Interviewer: The target is a bacterial sugar-phosphatase: MSSPVTLTARALLLDMDGTLVDSTALVEEIWTMLAHRFGHDPADLLRRIHGVRAVDSIARFAPEGSDVPALLAELDRLELDGSPATVEIPGARDLVAALPAGSHALVTSAGRELARARLTGAGVRVPDLLVTAEDVANGKPHPDGYLLAASRLGVDPADAIVYEDAEAGIQAGLAAGMRVVVVGDHESETTAGLPRVRDHRGTTVEVHDGILTLTLPGA

The starting design is a minibinder: MLLRILRELRAERRRSPSSRSLSSFFAAAAGWLQMKAFARRNPDAAAAVEAALRERRRRGLGRPNVFDLDDFIEFAEQALREYRRR

Computed backbone of the complex, before any changes:
């Protein structure tokens, strides 16, 4: 095994889908059906929706003249119906349980109700601070959500670490001036040189005087 | 569970202007996802869904068509018939 990586921060800012919960298969099935309905290539659409708010994806891909509020309402219902099948990204329950209140937040492109439902379905404790689709004018890859979370925690961006799995969210974290840990196997020019974990198993958290010390397992 | 799914599909079909409307699409998509979730938890349901898929292939039909609620209802009806035999 390679040597462990140690990082220090005052707060962790955590993405949800693909980072704490595994909703990928469900999300991709839903959006594949929508891609066909909208007349788009499913593979192209799927590359562009991960980490992005549903309202932004609908605005981008729905046919001109679509009833956007009605589409969003139906999509929200469909995603909520699927949320009981959500499972944790391995080790996510233990990671979140180890973080003190005030030292972490959820930052997700999902809506608030869906975020709570997916975390609950996966058995992951719902963080006290949630920054969700409704809270920001500009969704990922804009840094607004991560900046808002850091502000509400009273933490400078340089003292925060973002956990993300998707291009849009990784870009958002970097644009916020924050360090980013990549969860999973997404690779791009953006991820070059960033620390990476397969999942959260083997990650340990020690807390001393408001400083989190994370030990990430070696690859 | 399959009967409940089918009842909801039929109710939407009665309300819908056509079997290919947007609301019909979302109803069929929801029904499909619910059937798959039930099949994951229930081996008899899994066998019933697979039998209904095999019957479609034998008839020269493709996958159940979520873009046409009438077609999807026919598939759901076949899956329910297969489930009841178990």
């Amino acid at each position: 095994m390679s040597s462990p990586v140690t990082l220090t921060a005052r707060a962790l800012l955590l993405d949800m889908d693909g980072t704490l919960v595994d909703s990928t298969a469900l999300v991709e099935e839903i959006w594949t059906m929508l891609a066909h309905r909208f007349g788009h290539d499913p593979a192209d659409l799927l590359r562009r929706i991960h980490g992005v708010r549903a309202v932004d994806s609908i605005a981008r891909f729905a046919p001109e003249g679509s009833d956007v509020p009605a589409l969003l309402a139906e999509l929200d219902r469909l995603e909520l119906d699927g949320s009981p099948a959500t499972v944790e990204i391995p080790g996510a329950r233990d990671l979140v349980a180890a973080l003190p209140a005030g030292s972490h937040a959820l930052v997700t492109s999902a809506g608030r109700e869906l975020a709570r439902a997916r975390l609950t379905g996966a058995g992951v404790r719902v963080p006290d601070l949630l920054v969700t689709a409704e809270d920001v004018a500009n969704g990922k890859p804009h840094p607004d959500g991560y900046l808002l979370a850091a502000s509400r925690l009273g933490v400078d961006p340089a003292d925060a670490i973002v956990y993300e799995d998707a291009e849009a969210g990784i870009q958002a974290g970097l644009a916020a001036g924050m360090r980013v840990v990549v969860v999973g196997d997404h690779e791009s020019e953006t991820t070059a040189g960033l620390p990476r974990v397969r999942d959260h198993r083997g990650t340990t958290v020690e807390v001393h005087d408001g400083i989190l010390t994370l030990t990430l397992p070696g690859a | 569970m399959l009967l409940r799914i089918l009842r909801e599909l039929r109710a939407e079909r009665r309300r819908s202007p056509s079997s290919r409307s947007l609301s019909s699409f979302f109803a069929a998509a929801a029904g499909w996802l619910q059937m798959k979730a039930f099949a994951r938890r229930n081996p008899d349901a899994a066998a019933a869904v697979e039998a209904a898929l095999r019957e479609r292939r034998r008839r020269g039909l493709g996958r159940p068509n979520v873009f046409d609620l009438d077609d999807f209802i026919e598939f759901a009806e076949q899956a329910l018939r297969e489930y009841r035999r178990r």

Designer: All structures here, and all verdicts on whether binding rises, falls or holds, are computed rather than measured.

Interviewer: The first step gives the binder tryptophan in place of Ser21 and phenylalanine in place of Ala29. What happens?

Designer: Computed binding goes down sharply, and the variant has no reliable placement on the target. In the parent, the best design so far, loop residue Ser21 grazes target Arg37, while Ala29 in helix 2 sits against target Met33 and Leu78. A ring may overcrowd that spot, but the two replacements cannot be judged separately.

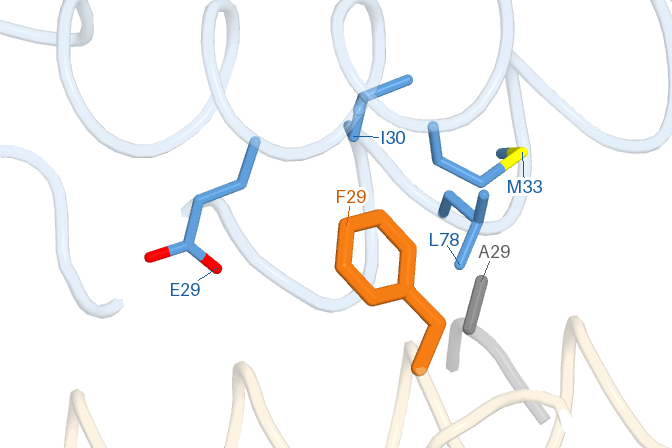
Phenylalanine (orange) in place of Ala29 (gray), with target Glu29, Ile30, Met33 and Leu78 (blue). These views use one predicted model apiece and draw its polar contacts as dashes; the discussion ignores those that don't recur across predictions.

Interviewer: What about aspartate in place of the binder's Ser21?

Designer: It performs about the same in silico, so the parent stays. Aspartate could pair with a positive charge, but like serine it only brushes target Arg37.

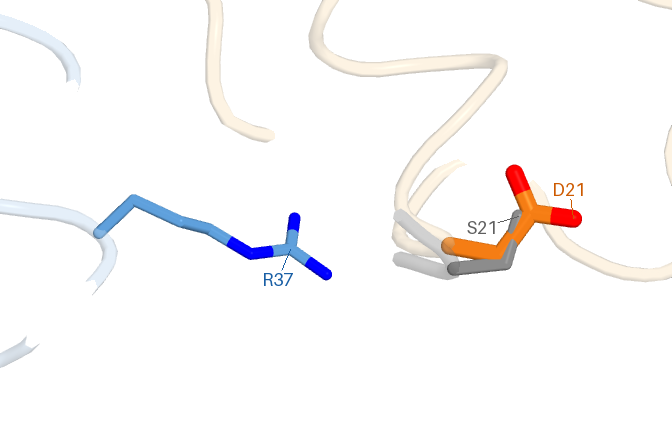
Aspartate in place of Ser21, with target Arg37.

Interviewer: And glutamate in place of Ala30, in the binder's helix 2?

Designer: That is far less likely to bind, by the model, and yields no credible complex. Alanine lightly touches target Arg77, Leu78 and Asp81. A long acidic side chain may crowd them and repel the aspartate.

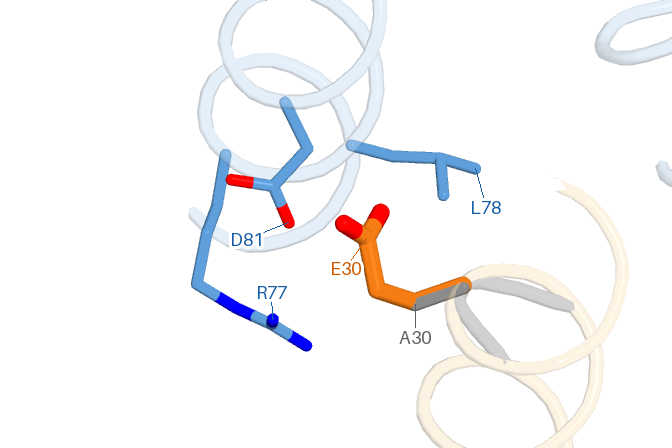
Glutamate in place of Ala30, overlaid on the parent's pose, with target Arg77, Leu78 and Asp81.

Interviewer: On the same helix, how does valine in place of Leu33 fare?

Designer: It outperforms the parent in silico and is carried forward. Leucine lies against target Leu26, Glu29, Ile30 and Leu78. Valine keeps Leu26 and Ile30 and picks up target Asp81, which binder Gln34 now also meets. The shorter hydrophobic side chain may let the helix settle more comfortably.

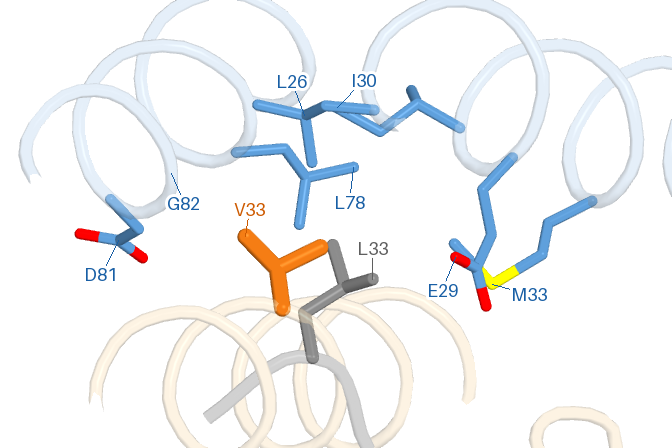
Valine in place of Leu33, with target residues including Leu26, Ile30 and Asp81.

Interviewer: What does serine in place of binder Ala30 do?

Designer: Computed binding goes up, making this the new parent. Where alanine made only glancing contact, serine hydrogen-bonds to target Asp81, although binder Gln34 loses its own hydrogen bond to that residue. A small donor apparently suits this acidic neighbor much better than glutamate does.

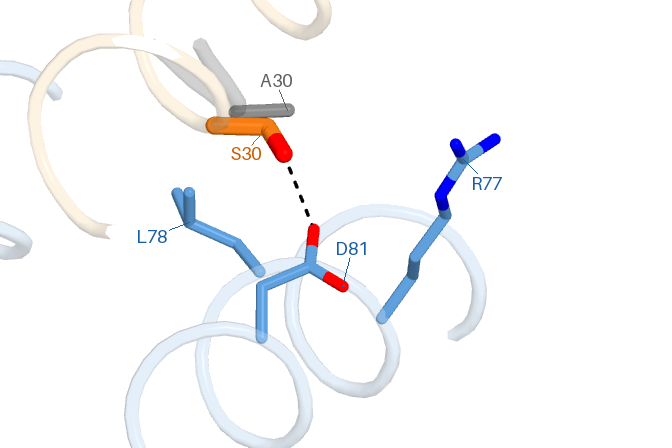
Serine in place of Ala30, with target Arg77, Leu78 and Asp81.

Interviewer: Next the binder gets serine in place of Arg40 and aspartate in place of Asn42. What is the result?

Designer: The pair is more likely to bind, by the model, and both replacements are kept. Arg40 in helix 2 only skims target Val87, whereas serine rests against target Ala85. Loop position 42 has no lasting target contact before or after, and binder Trp32 loses its packing against target Met33. A closer fit or reduced positive charge could help, but neither replacement can be credited alone.

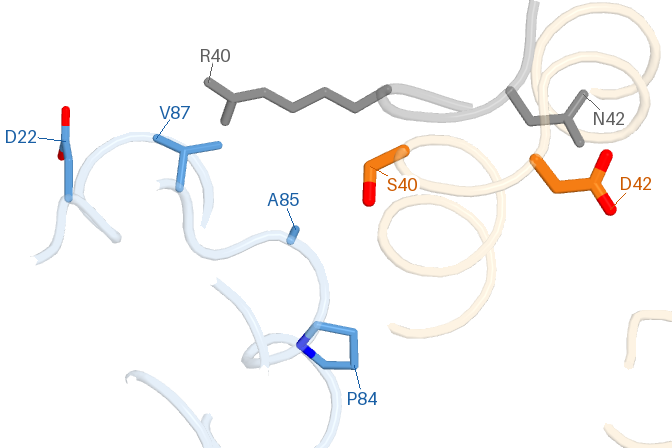
Serine in place of Arg40 and aspartate in place of Asn42, with target Asp22, Pro84, Ala85 and Val87.

Interviewer: How about asparagine in place of Phe67, in a binder loop?

Designer: Computed binding holds roughly steady, and the parent is unchanged. The ring's packing against target His36 and Arg37 gives way to a hydrogen bond with Arg37. Binder Trp32 regains target Met33, while binder Leu22 leaves target Arg37. These exchanges seem to balance.

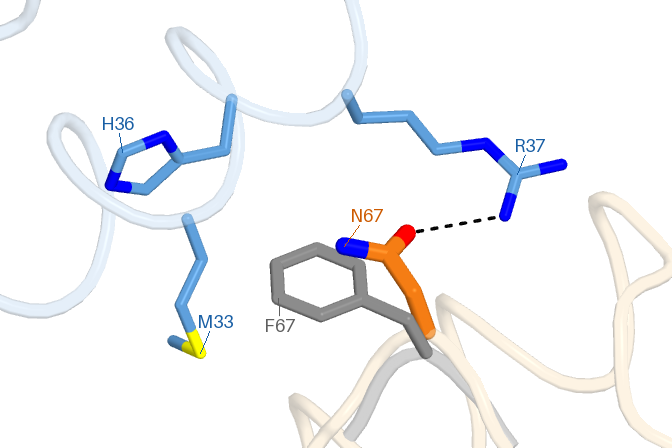
Asparagine in place of Phe67, with target Met33, His36 and Arg37.

Interviewer: Back in the binder's helix 2, what comes of methionine in place of Phe25?

Designer: It underperforms badly in silico. Phenylalanine spans target Met33, Leu34 and Arg37, and methionine misses Leu34. Binder Val33 gains target Leu78 and Gly82, but binder Lys36 and Ser40 lose their packing against target Glu29 and Ala85, respectively. A flexible chain probably cannot fill the space as the flat ring does.

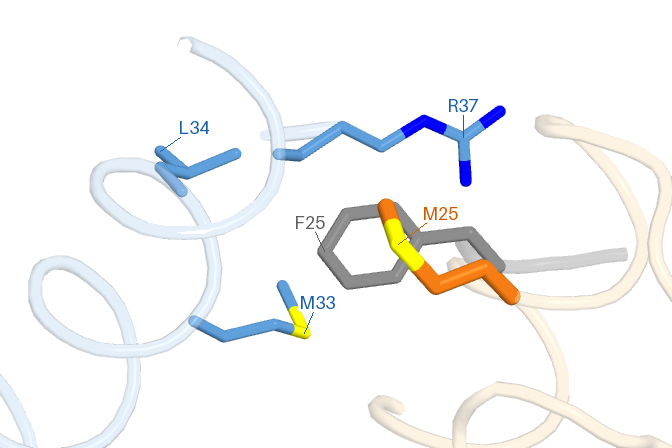
Methionine in place of Phe25, with target Met33, Leu34 and Arg37.

Interviewer: Suppose the binder has tyrosine in place of Phe25 and tryptophan in place of Phe67?

Designer: Computed binding goes down steeply. Tyrosine stays against target Arg37, but trades packing with target Met33 and Leu34 for a hydrogen bond to the Met33 backbone. Tryptophan keeps the old contacts with target His36 and Arg37. Binder Arg20 and Leu22 lose their hold on target Arg37, and binder Ser40 leaves target Ala85. This step alone cannot assign the blame.

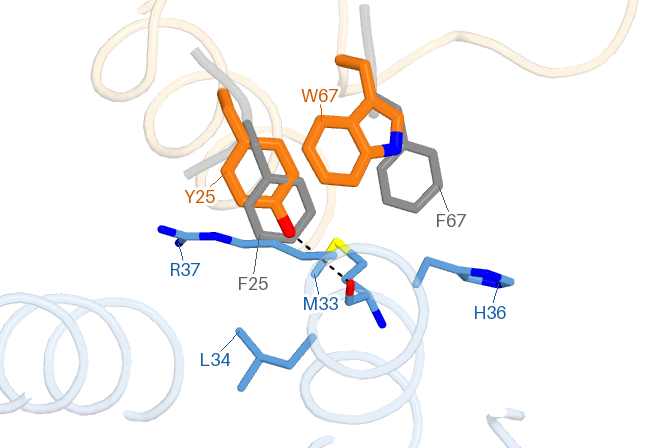
Tyrosine in place of Phe25 and tryptophan in place of Phe67, with target Met33, Leu34, His36 and Arg37.

Interviewer: And leucine in place of binder Phe25?

Designer: By the model, it is much less likely to bind, and no dependable pose emerges. Leucine is hydrophobic too, so the patch formed by target Met33, Leu34 and Arg37 appears to select for shape as well.

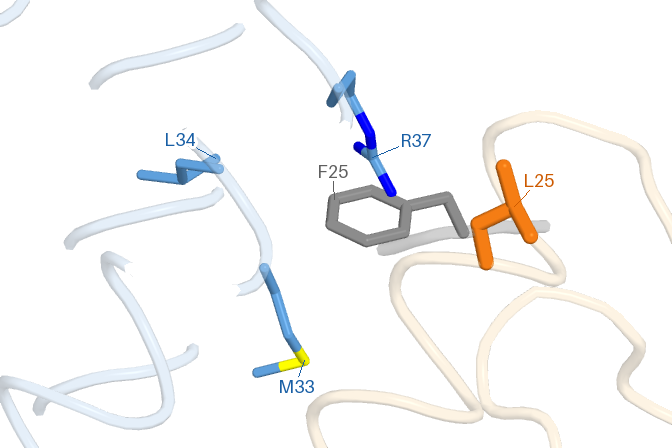
Leucine in place of Phe25, with target Met33, Leu34 and Arg37.

Interviewer: What does tyrosine in place of binder Phe25 do by itself?

Designer: It underperforms by a wide margin in silico, even without the tryptophan. Again a hydrogen bond to the backbone of target Met33 replaces packing against Met33 and Leu34. Binder Arg20 and Leu22 lose target Arg37, and binder Phe26 loses target Leu34. Accommodating the hydroxyl plausibly shifts the ring and its neighbors, costing more than the new bond returns.

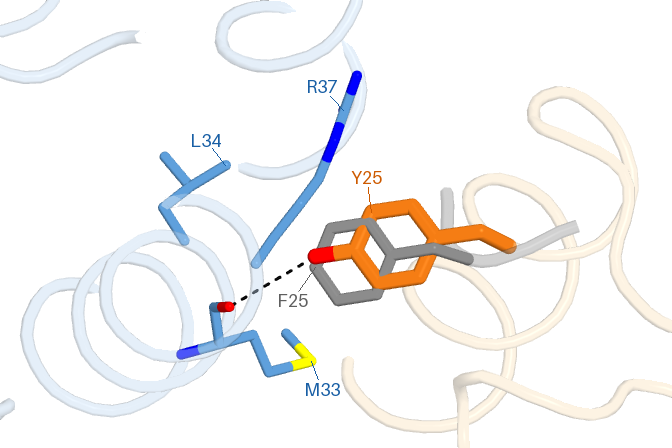
Tyrosine in place of Phe25, with target Met33, Leu34 and Arg37.

Interviewer: What if the binder's helix 2 combines leucine in place of Phe25 with glycine in place of Ala37?

Designer: Computed binding drops far below the parent's, with no trustworthy placement. In the parent, Ala37 rests on target Pro84. Glycine removes that methyl group and can loosen a helix, but leucine alone already does severe damage, so glycine's effect is unknown.

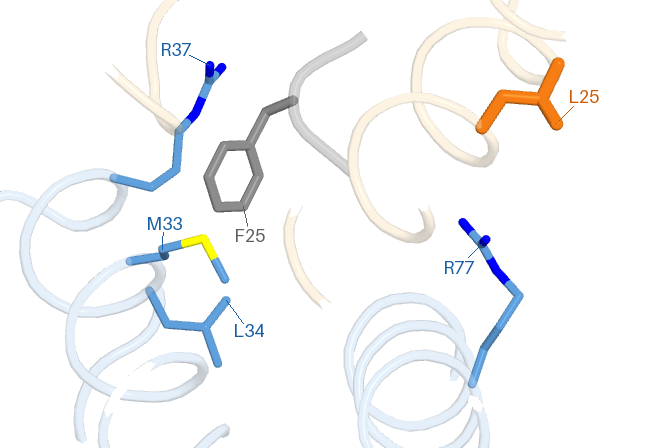
Leucine in place of Phe25, overlaid on the parent's pose, with target Met33, Leu34, Arg37 and Arg77.

Interviewer: How does serine in place of binder Phe26 compare?

Designer: It is less likely to bind, by the model. This helix 2 ring reaches target Leu34, Leu71, Glu74 and Leu78, while serine offers just a hydrogen bond to Glu74. Binder Trp32 regains target Met33, but binder Phe25 loses target Leu34, and binder Arg20 loses its backbone hydrogen bond to target Arg37. The new polar contact may only partly repay the lost packing.

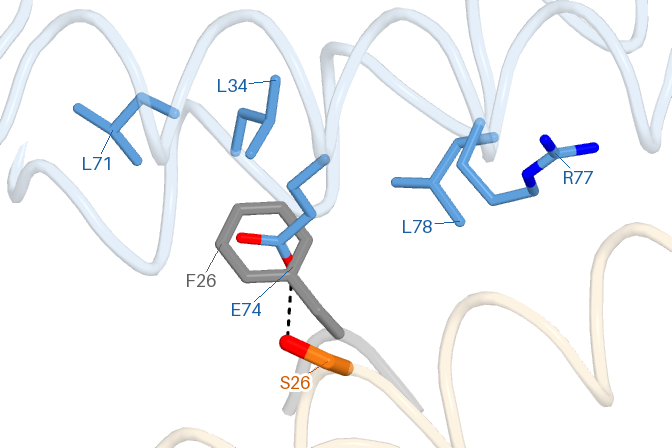
Serine in place of Phe26, with target Leu34, Leu71, Glu74 and Leu78.

Interviewer: And glutamate in place of Ser21, in the binder's loop?

Designer: It roughly ties with the parent in silico and is not kept. Serine's faint touch on target Arg37 disappears, and glutamate finds no steady partner. Binder Arg20 loses its bond to that arginine, while binder Trp32 picks up target Met33. The side chain at position 21 seems to contribute little.

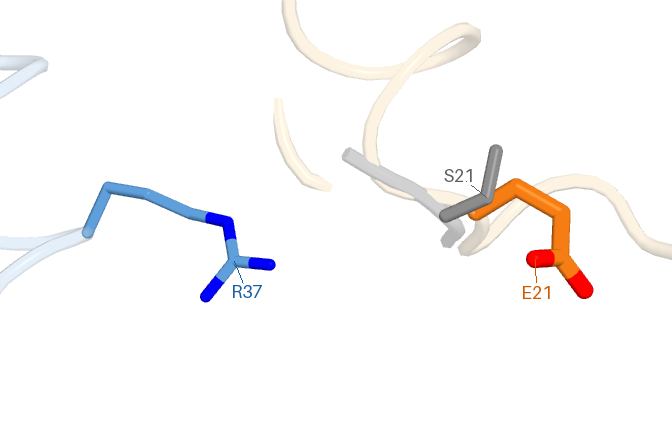
Glutamate in place of Ser21, with target Arg37.

Interviewer: What follows from leucine in place of Arg41, at the end of the binder's helix 2?

Designer: Computed binding goes down heavily, leaving no convincing complex. The arginine only grazes target Pro84 and Gly121, so its contacts do not explain the loss.

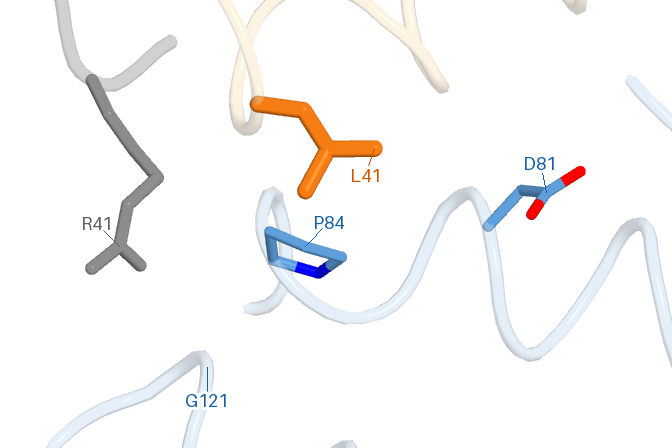
Leucine in place of Arg41, overlaid on the parent's pose, with target Asp81, Pro84 and Gly121.

Interviewer: On that helix again, what about lysine in place of Trp32?

Designer: The model makes it far less likely to bind and cannot place it reliably. Tryptophan hydrogen-bonds to target Glu29. Lysine could in principle pair with that acid, which suggests that the ring's bulk or its rigidly positioned donor matters more than an opposite charge.

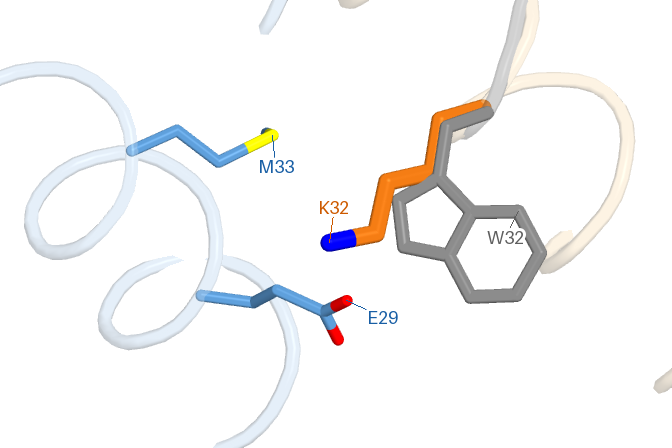
Lysine in place of Trp32, overlaid on the parent's pose, with target Glu29 and Met33.

Interviewer: How does leucine in place of binder Phe26 do?

Designer: It underperforms severely in silico, with no well-defined pose. Leucine may lack the ring's reach across target Leu34, Leu71 and Leu78, and it cannot hydrogen-bond to target Glu74 as serine does. That could be why the seemingly milder replacement costs more.

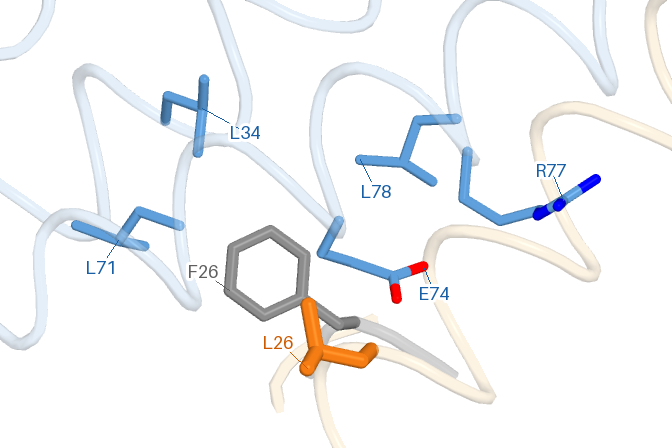
Leucine in place of Phe26, with target Leu34, Leu71, Glu74 and Leu78.

Interviewer: And aspartate in place of Ala27, in the binder's helix 2?

Designer: Computed binding is about level, so the parent stays. A slight touch on target Arg77 becomes a salt bridge, and binder Trp32 gains target Met33, but binder Arg20 loses its bond to target Arg37. Salt bridges often add little, because both charges give up favorable contact with water, and that may apply here.

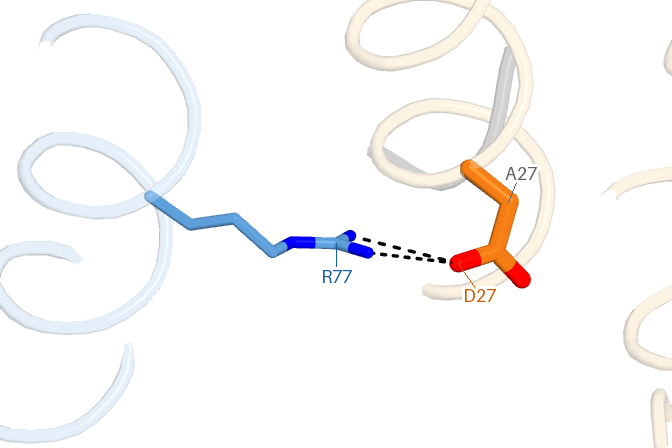
Aspartate in place of Ala27, with target Arg77.

Interviewer: Which design ranks highest overall?

Designer: The one with serine in place of Ala30, valine in place of Leu33, serine in place of Arg40 and aspartate in place of Asn42. It far outperforms the start in silico: MLLRILRELRAERRRSPSSRSLSSFFAAASGWVQMKAFASRDPDAAAAVEAALRERRRRGLGRPNVFDLDDFIEFAEQALREYRRR

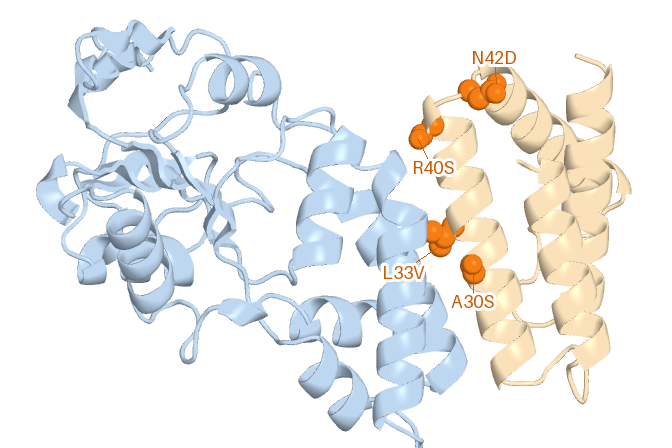
The final complex, with the target pale blue, the binder pale orange and side chains that differ from the start as orange spheres.

Interviewer: So what does this target want from a binder?

Designer: The predictions favor a helix anchored by phenylalanines at binder positions 25 and 26, covering target Met33, Leu34, Leu71 and Leu78. Further along, they favor compact side chains: Ala29 against target Met33 and Leu78, Ser30 hydrogen-bonding to target Asp81, and Val33 against target Leu26 and Ile30. Binder Trp32 and Lys36 engage target Glu29 through a hydrogen bond and a salt bridge. Binder Ala37 and Ser40 meet target Pro84 and Ala85, though Ser40 is supported only together with binder Asp42.

The binder's edges are more forgiving, accepting acids at positions 21 and 27 and asparagine at 67 without predicted gain. The predictions argue against glutamate at 30, lysine at 32 and leucine at 41, and against giving up either anchoring phenylalanine, even for another hydrophobic residue or a new hydrogen bond.